User: A phenylalanine sits among the aliphatic side chains of a largely helical site on SKP1-like protein 1A from Arabidopsis thaliana, and I have a 65-residue minibinder for that site.

Target: MSAKKIVLKSSDGESFEVEEAVALESQTIAHMVEDDCVDNGVPLPNVTSKILAKVIEYCKRHVEAAASKAEAVEGAATSDDDLKAWDADFMKIDQATLFELILAANYLNIKNLLDLTCQTVADMIKGKTPEEIRTTFNIKNDFTPEEEEEVRRENQWAFE

Starting binder: PPEFKGLSPDEQAVMILLKILEILIDNRKKELTDVFIEYISLIIPKESPRLKRKFKKLKKKYKNQ

Here is the predicted structure of the unmutated complex.
């Protein structure tokens, strides 16, 4: 009845104790648990404590939402809208954190978090001019307009 | 991080985008991959041969997928 606990160890040495269901949102962690390699905690050498805390927050909310949906009566569609709103609010983070979450979601193989974070980045650049993107990412433009056109032509194959 | 050694802040930002591009390719996110290729091609610094080589390799990997 009591949920089993898994200890996760961040790259910078912090330990996080989580419910097993939360840890198993990560296929990478699930494989480590299956291999019975968890006696001293699950080491995550590619995820800092700051980022791991965010990952755990996401996984906890989604495990909680899945459990509520399994017990739902009429109105399950409104609980899906609440989770989408929560995800949108969760993505109100600075750019550096967003990029680290993408890397962490990929490393930990958390598909829904990877999809959410990648879509958030795509939304950041959607509808922006190259100059706006350079400003957003603080990147200097050293191309002439002619060079920009040549680059676009050379990459046309990727879009068709 | 060793892969960022010798890169200006602008180049480090593009390297991060290239790492994300590789993730999108590996995870078969075709629509997002196309978007990232377009935007990286427009912002990659002209005088960055190391980044350009990495970008070229990723585009080839995607084309061969």
């Amino acid at each position: 009845m009591s949920a089993k606990k898994i200890v996760l160890k961040s790259s910078d040495g912090e330990s996080f104790e989580v419910e097993e269901a939360v840890a198993l949102e990560s296929q990478t962690i699930a494989h480590m648990v299956e291999d019975d390699c968890v006696d001293n905690g699950v080491p995550l050498p590619n995820v800092t404590s700051k980022i791991l805390a965010k990952v755990i927050e996401y996984c906890k909310r989604h495990v909680e939402a899945a459990a509520s949906k399994a017990e739902a009566v009429e109105g399950a569609a409104t609980s899906d809208d609440d989770l989408k709103a929560w995800d949108a609010d969760f993505m109100k983070i600075d750019q550096a954190t967003l990029f680290e979450l993408i890397l962490a979601a990929n490393y930990l193989n958390i598909k829904n978090l990877l999809d959410l974070t990648c879509q958030t980045v795509a939304d950041m650049i959607k509808g922006k001019t190259p100059e706006e993107i350079r400003t957003t990412f603080n990147i200097k433009n050293d191309f002439t307009p002619e060079e920009e056109e040549e680059v676009r032509r050379e990459n046309q194959w990727a879009f068709e | 991080p060793p892969e960022f050694k010798g890169l200006s802040p602008d180049e480090q930002a593009v390297m991060i985008l290239l790492k994300i591009l590789e993730i999108l390719i590996d995870n078969r996110k075709k629509e997002l991959t196309d978007v990232f290729i377009e935007y990286i091609s427009l912002i990659i610094p002209k005088e960055s041969p190391r980044l350009k080589r990495k970008f070229k390799k990723l585009k080839k990997k995607y084309k061969n997928q």

How do the two meet?

Advisor: All structures and binding outcomes here are computer predictions, not measurements. Binder helix 1 lies against the target's Phe99, Ile102, Leu114 and Ile139, while helix 2 covers the target's Val121, Ile125 and Ile133. Each trial is compared with the parent, the best design up to that point.

User: What does K46N do? The binder's Lys46, in a loop, hydrogen-bonds to the target's Asp142, rests against Phe143 and forms a salt bridge with Glu147.

Advisor: Predicted binding is about the same, so the parent stays. Asn46 loses the salt bridge but keeps the other contacts and adds a hydrogen bond to the target's Asp142. One polar interaction may simply offset the other.

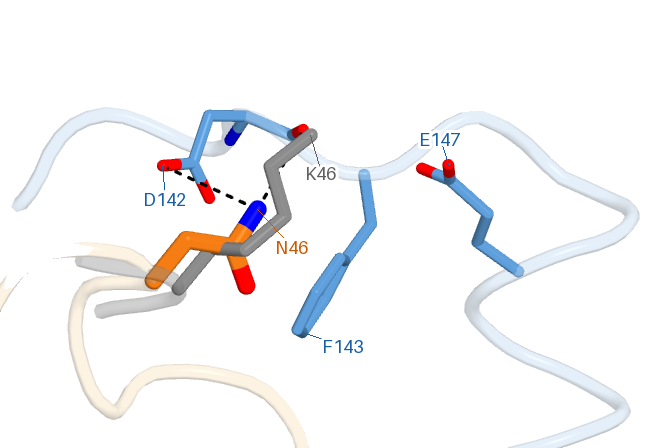
K46N is shown by the target's Asp142, Phe143 and Glu147, with the old side chain gray, the new one orange and target residues blue. Dashes in these pictures mark polar contacts in a single prediction; the text counts only contacts that most of the models share.

User: And I16M? The binder's Ile16, in helix 1, leans on the target's Phe99.

Advisor: This variant is a better predicted binder and becomes the parent. Met16 touches the same phenylalanine, and its longer, flexible side chain may fit the ring more comfortably. Nearby, the binder's Ile20 now reaches the target's Val121, which could also contribute.

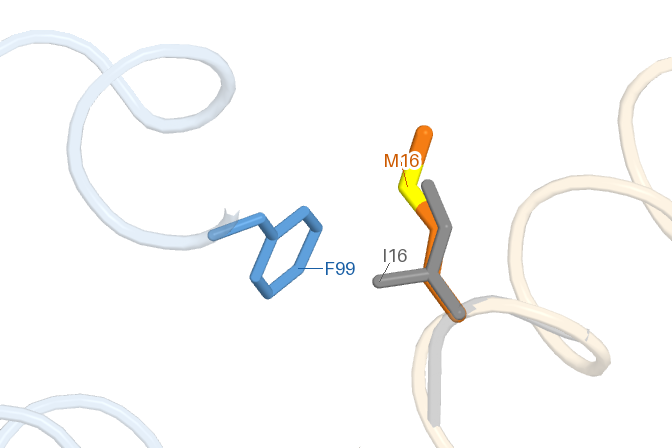
I16M is shown beside the target's Phe99, with the old binder laid onto the new pose.

User: That Ile20 sits among the target's Phe99, Ile102 and Val121. What happens with I20Y?

Advisor: The change is computed to be strongly unfavorable. Tyr20 keeps the target's Ile102 and Val121 and hydrogen-bonds to the backbone of Cys118, but leaves Phe99. The binder's Asn27 also loses its hydrogen bond to the target's Asn106. A large ring with a polar tip probably fits this hydrophobic patch badly.

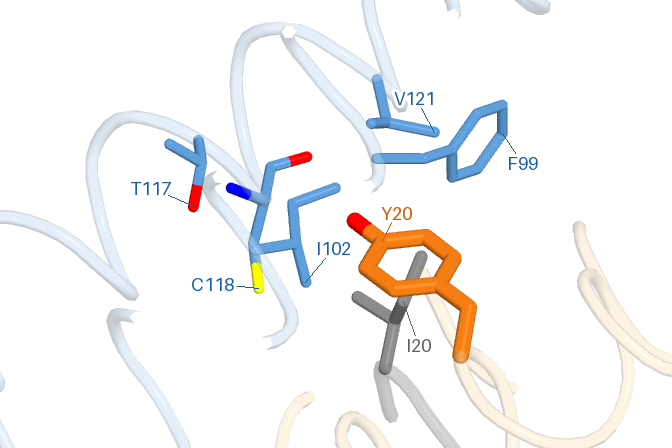
I20Y is shown among the target's Phe99, Ile102, Cys118 and Val121.

User: How about I20D with K46W? In this parent, Ile20 holds that same patch, while Lys46 has no stable partner on the target.

Advisor: Together they give a far poorer predicted binder. The complex cannot be modelled reliably, so there are no new contacts to interpret. Burying a charged aspartate among hydrophobic residues is a plausible cause, but this trial cannot separate the two changes.

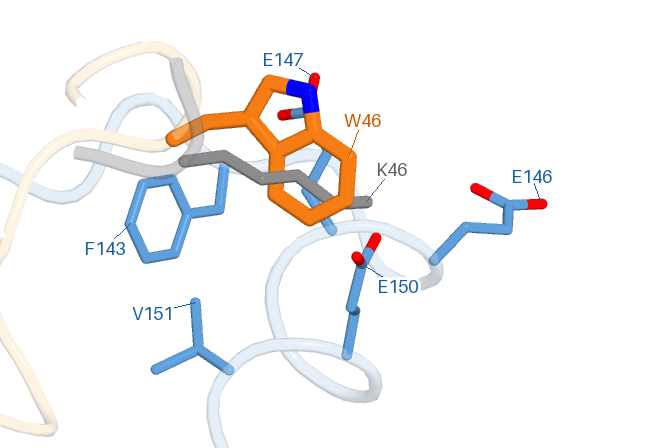
K46W is shown near the target's Phe143, Glu146, Glu147, Glu150 and Val151, with the old binder overlaid.

User: In helix 2, the binder's Leu32 contacts the target's Cys118 and Gln119. What comes of L32S?

Advisor: It is computed to be unfavorable. Ser32 only grazes the target's Gln119 and Ala122, the binder shifts, and its Asn27 lets go of the target's Asn106 and Leu114. Serine likely offers too little nonpolar surface to hold this end of the helix in place.

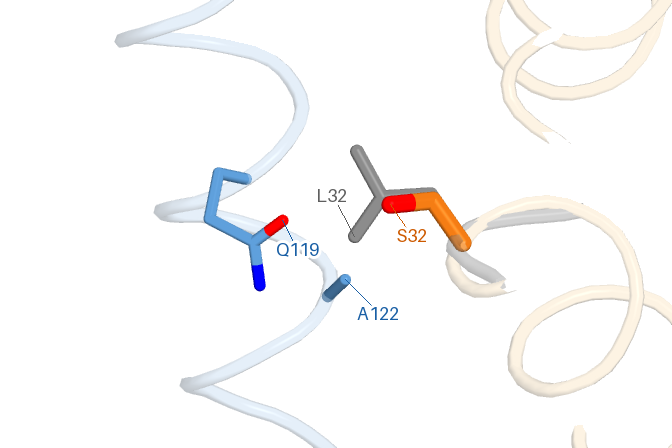
L32S is shown by the target's Gln119 and Ala122, with the old binder overlaid.

User: What about P9V with M16F? The binder's Pro9 only brushes the target's Ile139, and Met16 lies against the target's Phe99.

Advisor: The result is a much poorer predicted binder. Val9 meets the target's Arg134, and Phe16 touches its Phe99 and Ile139. The binder moves, pulling its Leu17 off the target's Phe137 and its Ile20 off Ile102 and Val121. A rigid ring may pry helix 1 away, or replacing proline may alter the start of that helix; neither change is tested alone.

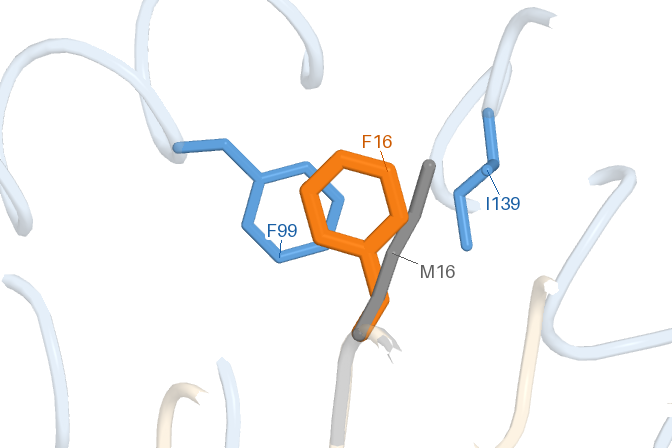
M16F is shown with the target's Phe99 and Ile139, with the old binder overlaid.

User: The binder's Tyr39, in helix 2, touches the target's Ile125, Lys126 and Ile133 and hydrogen-bonds to the backbone of Gly127. How does Y39I fare?

Advisor: It is probably a poorer predicted binder, though with some doubt, and the parent stays. Of those partners, Ile39 keeps only Ile133, and the binder changes position. Isoleucine lacks both the reach of the ring and its hydroxyl, which could account for a loss.

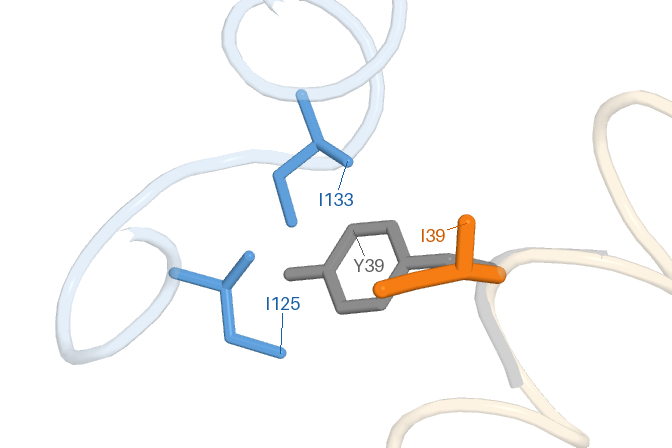
Y39I is shown near the target's Ile125 and Ile133, with the old binder overlaid.

User: What does I20H do to the binder's hold on the target's Phe99, Ile102 and Val121?

Advisor: That change is computed to be very unfavorable. His20 touches all of them and adds the target's Cys118, but the binder shifts, and its Leu24 and Asn27 lose contacts. As with tyrosine, a polar ring seems ill suited here, even when it reaches the same neighbors as isoleucine.

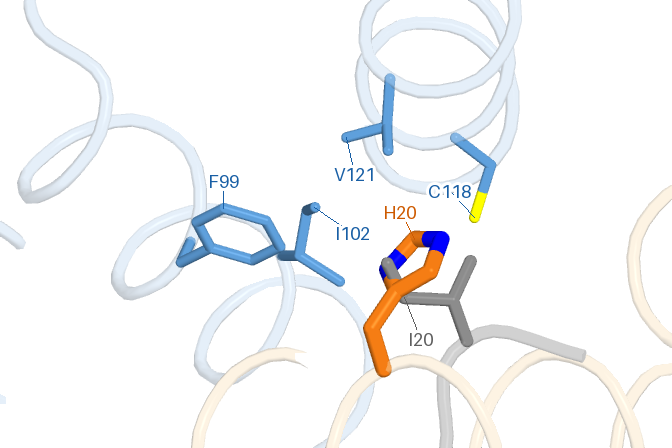
I20H is shown among the target's Phe99, Ile102, Cys118 and Val121.

User: And I20L with K46Y? The parent still has Ile20 in that hydrophobic patch and Lys46 without a lasting contact.

Advisor: Predicted binding is essentially unchanged, and neither change is kept. Leu20 retains isoleucine's partners despite a shift of the binder, while Tyr46 lies against the target's Arg134, Phe143, Glu148 and Val151. The patch appears to accept a similar aliphatic side chain, although opposing effects of the two changes could be cancelling.

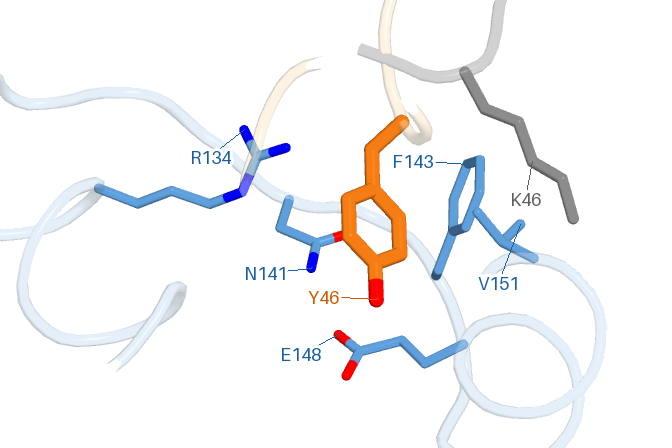
K46Y is shown by the target's Arg134, Phe143, Glu148 and Val151, with the old binder overlaid.

User: What of S8Y with L32Q? The binder's Ser8, in a loop, skims the target's Phe143, and its Leu32 rests on the target's Cys118 and Gln119.

Advisor: The pair makes a poorer predicted binder. Tyr8 finds no consistent partner. Gln32 hydrogen-bonds to the target's Gln119 and touches Ala122, but leaves Cys118. Read alongside L32S, this suggests that binder position 32 prefers a hydrophobic side chain, though S8Y may share responsibility.

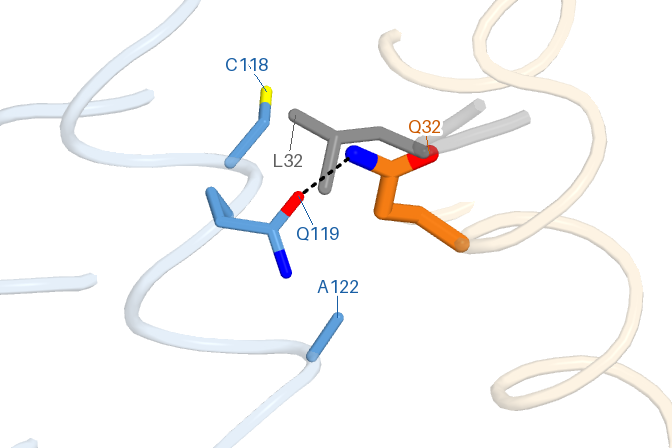
L32Q is shown with the target's Cys118, Gln119 and Ala122.

User: The binder's Ile23, in helix 1, sits against the target's Asn106 and Leu114. What happens with I23S?

Advisor: It is computed to be highly unfavorable. Ser23 hydrogen-bonds to the target's Asn106 but no longer reaches Leu114, and the binder's Asn27 loses its own bond to Asn106. The new hydrogen bond likely just replaces an old one, leaving the lost hydrophobic contact uncompensated.

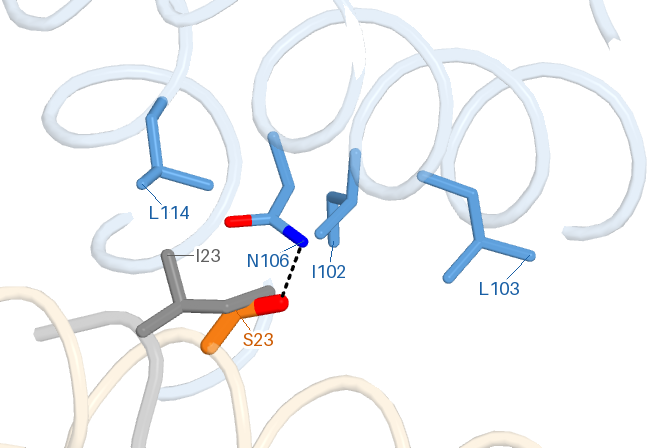
I23S is shown near the target's Ile102, Leu103, Asn106 and Leu114.

User: How about D10S? In the parent, Asp10, early in helix 1, forms a salt bridge with the target's Arg134 and touches Ile139.

Advisor: A better predicted binder results, and D10S joins I16M in the parent. Ser10 gives up the salt bridge, stays on the target's Ile139, and settles against Lys140 with a hydrogen bond to its backbone. A small, neutral side chain may sit more easily beside this target loop. Aspartate makes that backbone bond in the starting design too, so the bond alone is an incomplete explanation.

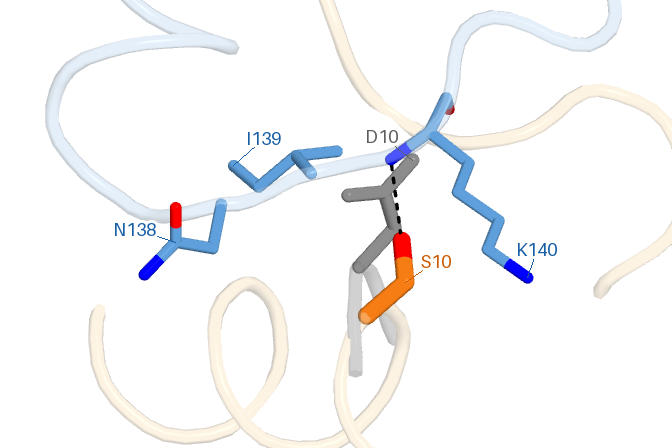
D10S is shown beside the target's Asn138, Ile139 and Lys140, with the old binder overlaid.

User: What about V35I with K46N? The binder's Val35, in helix 2, contacts the target's Ile125. Its Lys46 now has a backbone hydrogen bond to the target's Asp142, touches Phe143 and pairs with Glu147.

Advisor: The combination is computed to be slightly favorable, and both changes are carried forward. Ile35 lies against the target's Lys126, and Asn46 hydrogen-bonds to the target's Asn141. K46N alone is neutral in the starting design, which hints that the larger side chain at position 35 helps, but the parent differs here, so the credit remains uncertain.

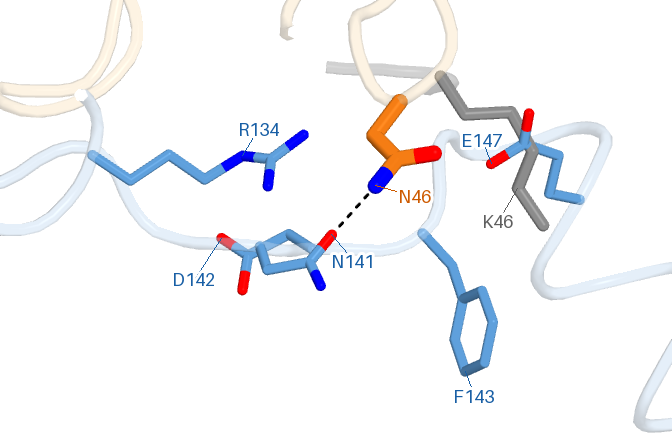
K46N is shown among the target's Arg134, Asn141, Asp142, Phe143 and Glu147.

User: The binder's Glu47, in a loop, makes only glancing contact with the target's Ile139, Lys140 and Thr144. What does E47T do?

Advisor: It is computed to be roughly neutral, so the parent stands. Thr47 just brushes the target's Phe143 and Val151. Neither side chain engages the target much, which probably explains the indifference.

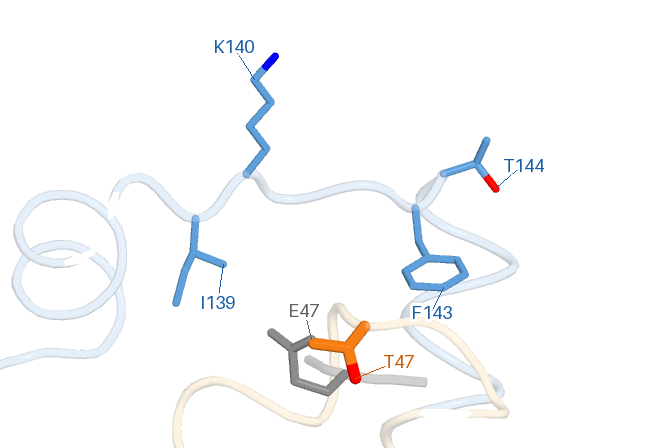
E47T is shown near the target's Ile139, Lys140, Phe143 and Thr144.

User: Which design comes out best overall?

Advisor: The one carrying D10S, I16M, V35I and K46N. It is a far better predicted binder than the starting design, and its interface is modelled with confidence.

Its sequence: PPEFKGLSPSEQAVMMLLKILEILIDNRKKELTDIFIEYISLIIPNESPRLKRKFKKLKKKYKNQ

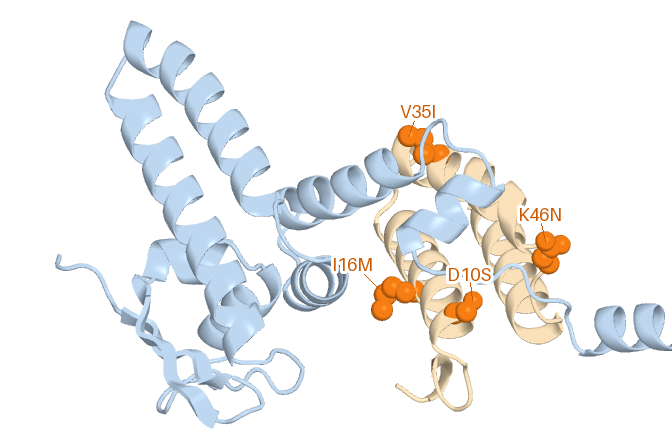
The whole final complex is shown with the target pale blue, the binder pale orange and the side chains that differ from the start as orange spheres.

User: So what does this target want from a binder?

Advisor: The predictions favor nonaromatic, hydrophobic side chains along helix 1: methionine at binder position 16 against the target's Phe99, isoleucine or perhaps leucine at 20 among Phe99, Ile102 and Val121, and isoleucine at 23 against Asn106 and Leu114. On binder helix 2, they favor leucine at 32 and probably tyrosine at 39, which bonds to the backbone of the target's Gly127.

At the edge of the interface, serine is preferred to aspartate at binder position 10, and isoleucine at 35 with asparagine at 46 brings a small predicted gain. The binder's loop positions 46 and 47 appear fairly tolerant.

The predictions argue against polar rings, and probably charge, at binder position 20, and against trading the hydrophobic side chains at 23 or 32 for polar ones, even where a new hydrogen bond forms. Phenylalanine at 16 combined with valine at 9 is also disfavored.